Shaping a minibinder against an IclR-type helix-turn-helix protein

One aromatic ring stood out in this site: a phenylalanine on a target helix, among aliphatic side chains and a few charged ones. The target was an HTH iclR-type domain-containing protein from Bacillales, and the binder was a helical miniprotein of 75 residues.

The target sequence: MNNNSISKAFAVLRAFIDEQPQWGVNELARYLQIPPSTLHRILTVLRDENILSVDEQTKRYKIGTELIRLSTKNIKNNREG

The starting binder: RERERESSEDEREREEIVLRAFLRATSGLGSKIRAKIRAEFLEVFDALKRRYGDDITGLLERILRLIARLAAADD

Predicted structure:
């Protein structure tokens, strides 16, 4: 049960990383072979954590822009040592 | 041969921090389930590094919170 939810979340993430940068819910549900309602729940959690973002007009999901911006900014702030 | 970033110490440090946070996030799970999820998590971590670069600490912190939420919800 919990293993299934976490494993599904990882499968979702890999789809965005390895397959396509943007997905619609029904398109992704078909690819992962899971019901759209189940996928929507997972996408909601991923969106809440700012891992994914959604285009409000097209309703397509993508890796969150904030996460990409943080990656490119290199926030390490150096070692104070 | 991949690109040598400015310091492999930073990469190793990030990996250690991420693994410790993973163990905390999954402490309520049985060790067998945790080992399976750990393998899947490391695959995601590697894919993120390949796709988005070496400094993905902020992204990984959010993924770890996700794992904690899902583990607690299913626990």

Every structure and binding effect here came from computation rather than experiment. At the start, the binder's second and third helices met that ring, target Phe10, and spread over the surface beside it. Each variant was made from the best design so far, which we'll call the reference, and only a predicted improvement was carried forward.

We began with Ile33Arg, in binder helix 2, where isoleucine only grazed target Asn2. Here's what the mutation did: it raised predicted affinity, and the variant became the reference. Arginine lay against target Asn3 and hydrogen-bonded to its backbone, although binder Asp74 lost a hydrogen bond to target Ser5. A long hydrogen-bond donor probably suited this polar end of the target better than a hydrocarbon.

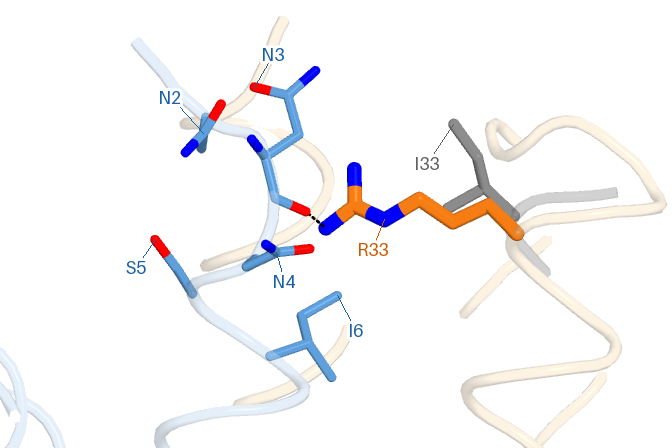
Ile33Arg beside target Asn2 through Ile6, with the old side chain in gray, the new one in orange and target residues in blue. Dashes in these pictures mark polar contacts in a single prediction; some don't hold up in repeat predictions, and the text doesn't count them.

Next came Asp54Pro, at a binder loop position with no lasting target contact. Binding held steady, per the model. Proline made no lasting contact either, and any stiffening of the loop brought no evident benefit.

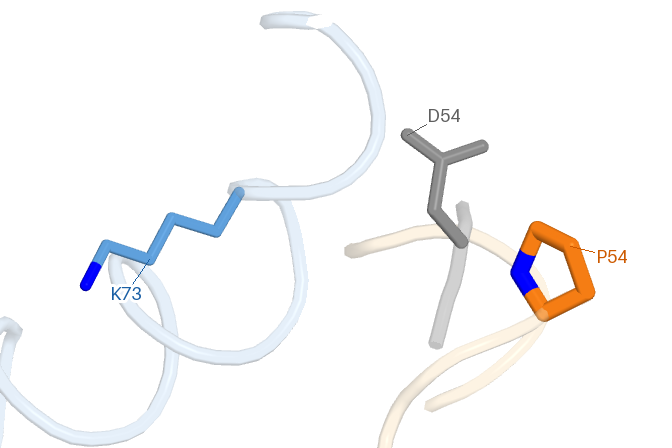
Asp54Pro, with target Lys73.

Ile67Val shortened a helix 3 side chain that rested on target Ile6 and Phe10. The computed verdict was neutral for binding. Valine kept both partners, suggesting that isoleucine's extra carbon was dispensable.

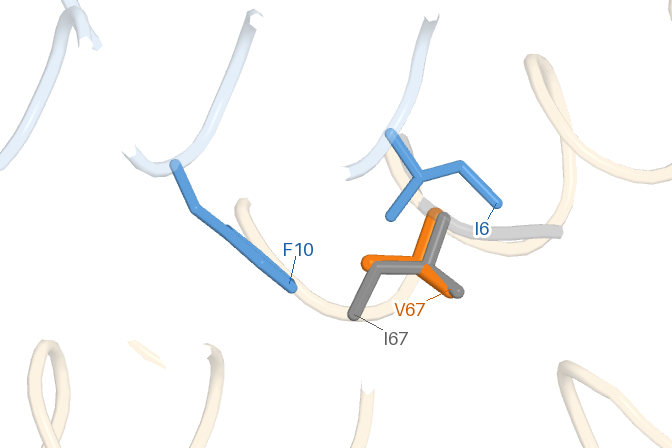
Ile67Val, with target Ile6 and Phe10.

Glu43Gln removed a helix 2 charge that formed a salt bridge with target Arg14. It seemed not to matter for predicted binding. Glutamine only brushed the arginine, so the bridge was perhaps worth little, as often happens when water competes for the charges.

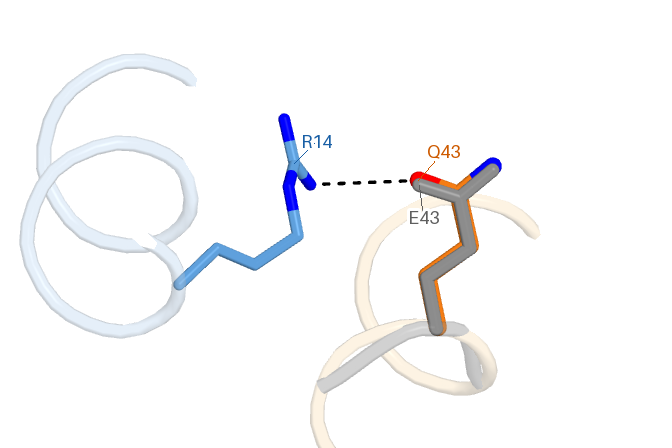
Glu43Gln, with target Arg14.

Glu2Pro and Asp55Gly arrived together. Binder Glu2, in helix 1, had no regular partner, while Asp55, in the loop, leaned on target Ser71 and made a backbone hydrogen bond with it. The pair raised predicted affinity, and both joined the reference. Pro2 stayed off the target, and Gly55 traded the Ser71 contacts for a light touch on target Leu67 and Ile68. Glycine may have let the loop settle more comfortably, but neither mutation was tested alone.

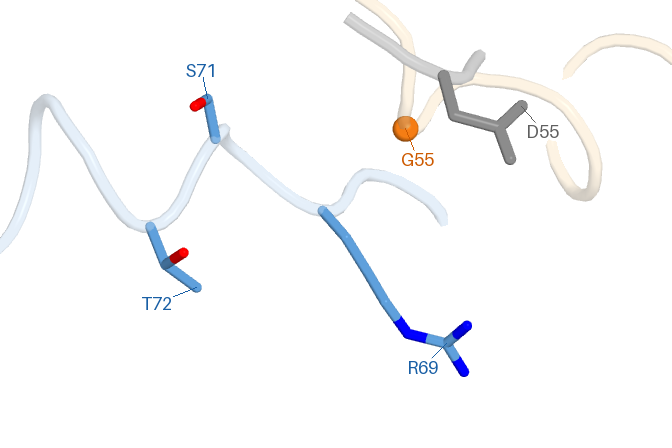
Asp55Gly, with target Arg69, Ser71 and Thr72.

Another pair was Glu40Gln and Ala47Tyr, both in helix 2. Glu40 had hydrogen-bonded to target Ser7 and lain against Ser7 and Phe10, while Ala47 sat on target Ile17. Modelled binding dropped sharply. Gln40 hydrogen-bonded to target Asn4 and Ser7, and Tyr47 spread across target Phe10, Arg14, Ile17 and Asp18. But the binder shifted, and its Ile37 and Phe41 came off Phe10. The bulky tyrosine may have pried that packing apart, though the glutamine could share the blame.

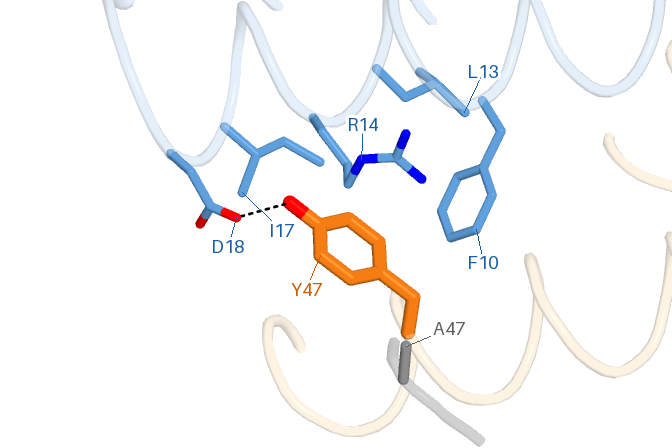
Ala47Tyr near target Phe10, Arg14, Ile17 and Asp18, with the old binder overlaid on the new pose.

Glu4Gly changed a helix 1 residue that had no sustained contact with the target. The prediction came back neutral for binding. Glycine found no partner either, and the interface contacts were unchanged.

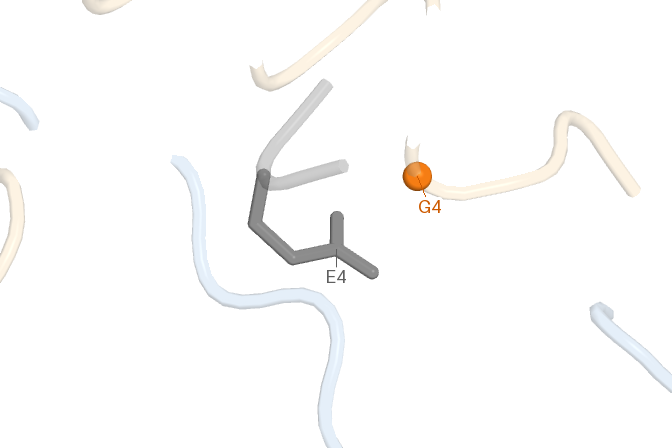
Glu4Gly, with the old binder overlaid on the new pose and no target residue near enough to draw.

Leu66Ile moved a branch point in helix 3, where leucine nestled against target Val45, Leu46 and Ile51. It seemed to hurt binding in the model. Isoleucine kept the first two and touched target Glu49, but lost Ile51, as did binder Leu59 and Ile63. Branching next to the backbone probably fitted this hydrophobic cluster less well.

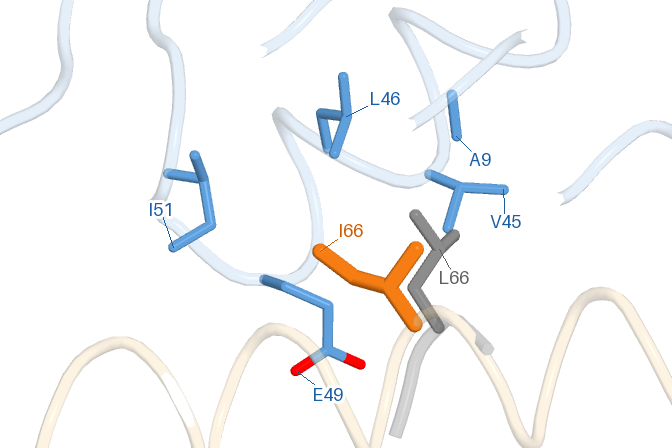
Leu66Ile among target Ala9, Val45, Leu46, Glu49 and Ile51.

Leu66Ile then appeared with Tyr52His, which replaced a helix 2 ring lying on target Ile63 and Ile68. Together they lowered predicted affinity greatly. The model could not place the binder reliably, so there were no new contacts to read. Since Leu66Ile alone cost less, the smaller, more polar histidine probably added to the damage.

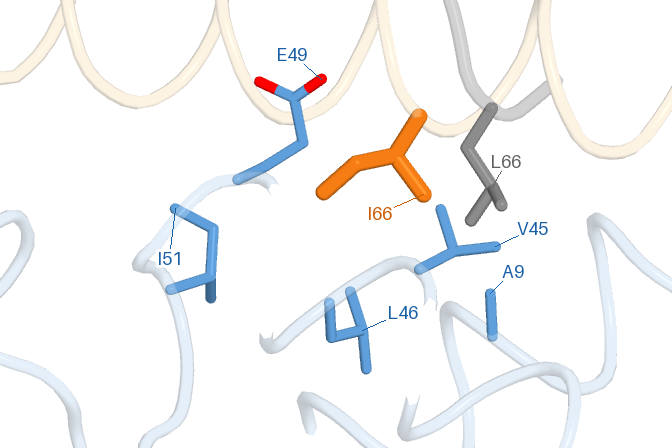
Leu66Ile in the double variant, with target Val45, Leu46 and Ile51.

Leu66Met was tried on that same leucine, with its partners Val45, Leu46 and Ile51 on the target. Binding stayed level, per the model. Methionine kept all three and added target Ala9. An unbranched, flexible chain apparently preserved the fit that isoleucine had disturbed, but leucine remained in the reference.

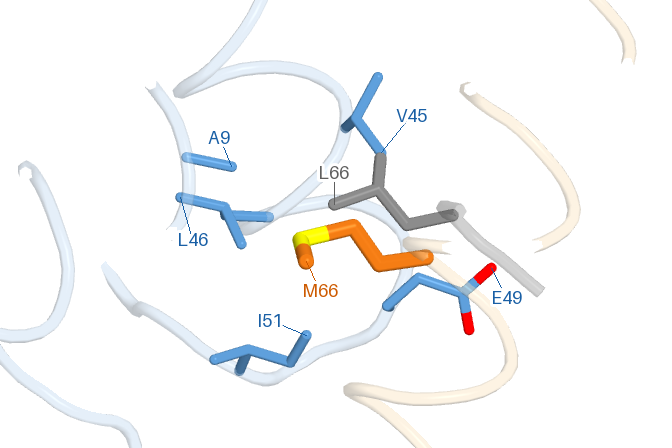
Leu66Met among target Ala9, Val45, Leu46, Glu49 and Ile51.

Arg69Val and Asp74Glu both altered helix 3. Binder Arg69 formed a salt bridge with target Glu49, and in this reference Asp74 touched target Asn2 and again hydrogen-bonded to Ser5. The computed verdict was neutral. Valine scarcely reached Glu49, and glutamate skimmed target Asn3 through Ile6. Either those polar links contributed little, or the two mutations offset each other.

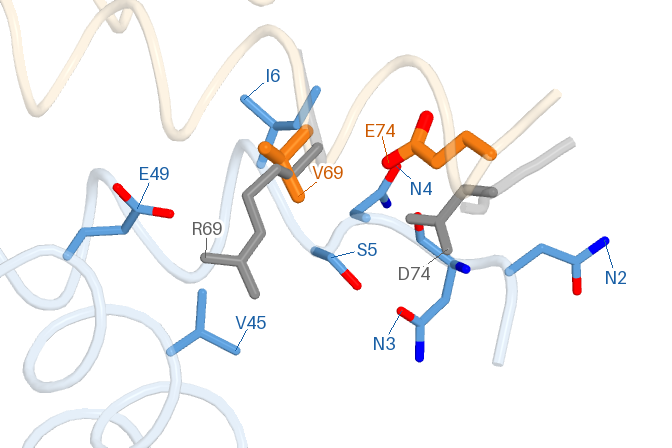
Arg69Val and Asp74Glu, with target Asn2 through Ile6, Val45 and Glu49.

Val44Leu enlarged a helix 2 residue seated against target Phe10 and Arg14. It seemed to help predicted binding, and it entered the reference. Leucine held both contacts and extended to target Leu13, with no other contact changing. It likely filled hydrophobic space that valine had left partly empty, and leucine also tends to favor helices.

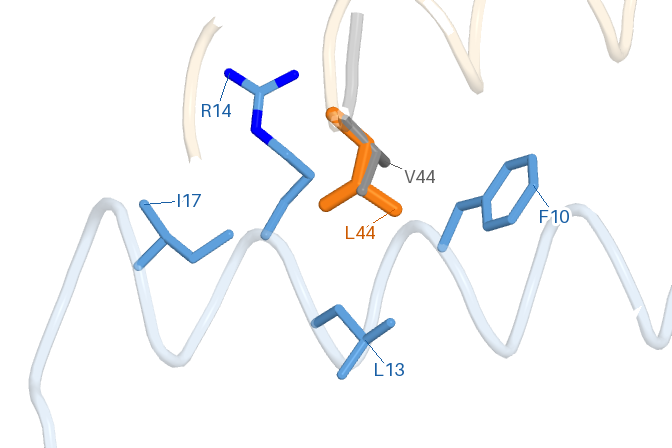
Val44Leu, with target Phe10, Leu13, Arg14 and Ile17.

Tyr52Arg put a charged chain in place of the ring covering target Ile63 and Ile68. Here's what that did: it lowered predicted affinity. Arginine found no stable partner, and binder Arg62 lost its hydrogen bond to the backbone of target Glu49. The two isoleucines presumably preferred a broad, largely nonpolar face.

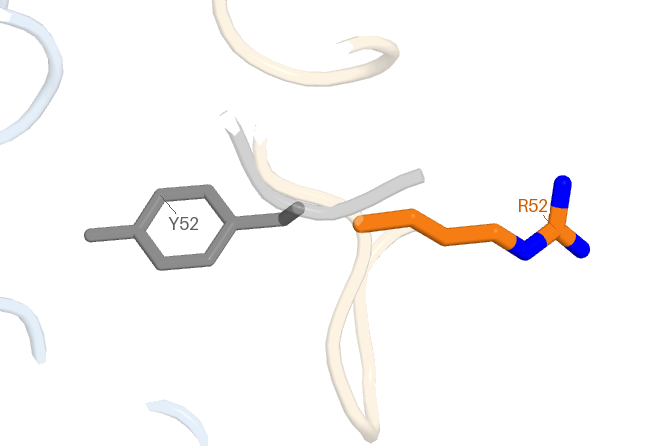
Tyr52Arg, with the old binder overlaid on the new pose and no target residue near enough to draw.

Arg1Ser and Asp74Glu were tried together, at opposite ends of the binder, where neither old residue now held a steady target contact. Binding rose, per the model, and both were carried forward. Ser1 had no partner, and Glu74 only brushed target Asn4, Ser5 and Ile6, so the contacts did not explain the gain. Asp74Glu had also been part of a neutral pair, and we could credit neither mutation alone.

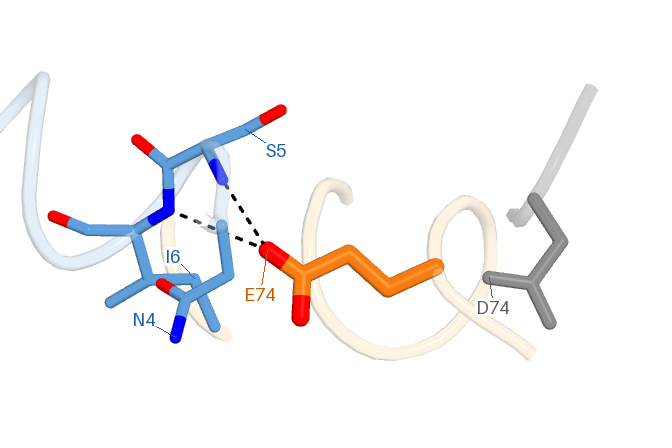
Asp74Glu, with target Asn4, Ser5 and Ile6.

Tyr52Gln swapped the ring on target Ile63 and Ile68 for an uncharged amide. The predicted verdict was destabilizing for binding. Glutamine failed to engage the target, and binder Leu59 and Arg62 slipped off target Leu67. Since both arginine and glutamine fared worse here, the lost ring packing was a likelier cause than charge.

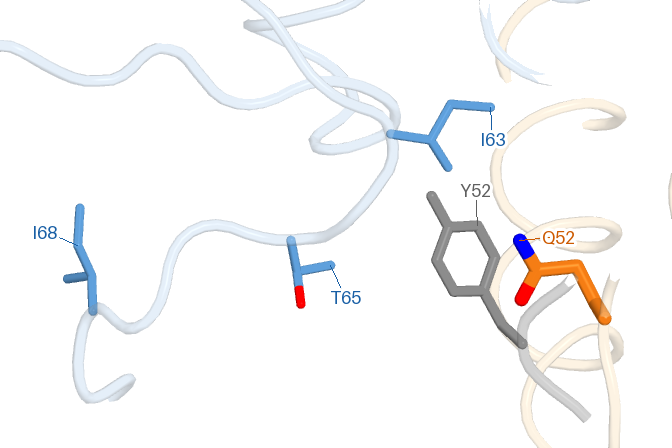
Tyr52Gln, with target Ile63, Thr65 and Ile68.

Leu59Trp brought a large ring to helix 3, where leucine contacted target Ile51, Leu67 and Ile68. It seemed to make no difference to modelled binding. Tryptophan gave up Ile68, reached target Ile17 and Ile63, and hydrogen-bonded to target Ser71. Meanwhile binder Tyr52 lost target Ile63, and binder Ile63 lost target Ile51, so gains and losses may have cancelled.

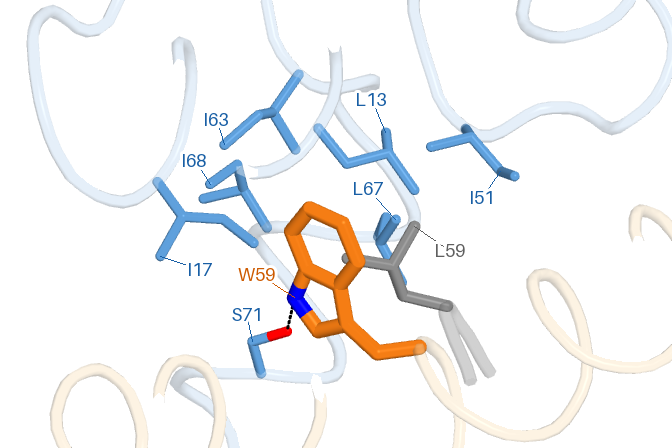
Leu59Trp among target Ile17, Ile51, Ile63, Leu67, Ile68 and Ser71.

Gly58Asp added a side chain in helix 3, where glycine just grazed target Leu67. It left predicted affinity essentially unchanged. Aspartate did rest on Leu67, but a carboxylate probably had little to offer that nonpolar neighbor.

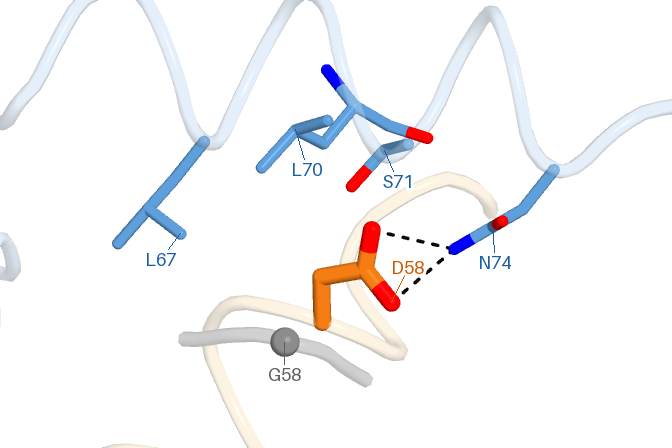
Gly58Asp, with target Leu67, Leu70, Ser71 and Asn74.

The best design overall therefore carried Arg1Ser, Glu2Pro, Ile33Arg, Val44Leu, Asp55Gly and Asp74Glu. Its predicted binding was far better than that of the start, and its interface was modelled with confidence.

Its sequence: SPRERESSEDEREREEIVLRAFLRATSGLGSKRRAKIRAEFLELFDALKRRYGDGITGLLERILRLIARLAAAED

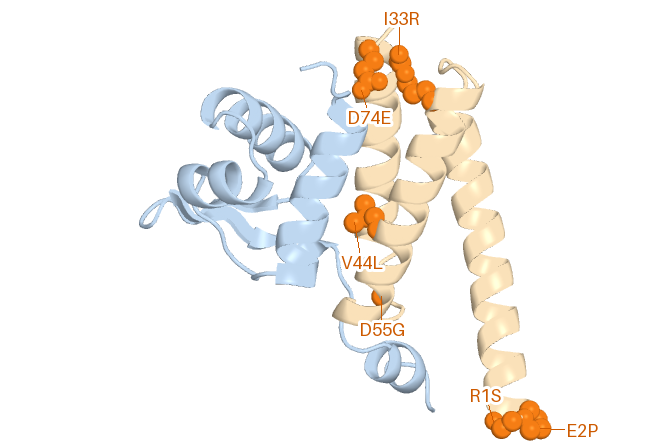
The whole final complex, with the target in pale blue, the binder in pale orange and side chains that differ from the start as orange spheres.

So what did this target want? The predictions favored a closely fitted hydrophobic face. Binder Ile37, Phe41, Leu44 and Ile67 gathered around target Phe10, with leucine preferred to valine at 44 and valine tolerated at 67. Further along, they favored tyrosine at binder position 52 over target Ile63 and Ile68, leucine or methionine at 66 against target Val45 and Ile51, and leucine or tryptophan at 59. At the polar edge, arginine was preferred to isoleucine at binder position 33, while the salt bridge from Glu43 appeared optional. Gly55 and the mutations near the chain ends were supported only in pairs.

The predictions argued against polar replacements for the binder's Tyr52, against isoleucine at 66, and against combining glutamine at 40 with tyrosine at 47. Added bulk was favored where it extended the packing and left its neighbors' contacts in place.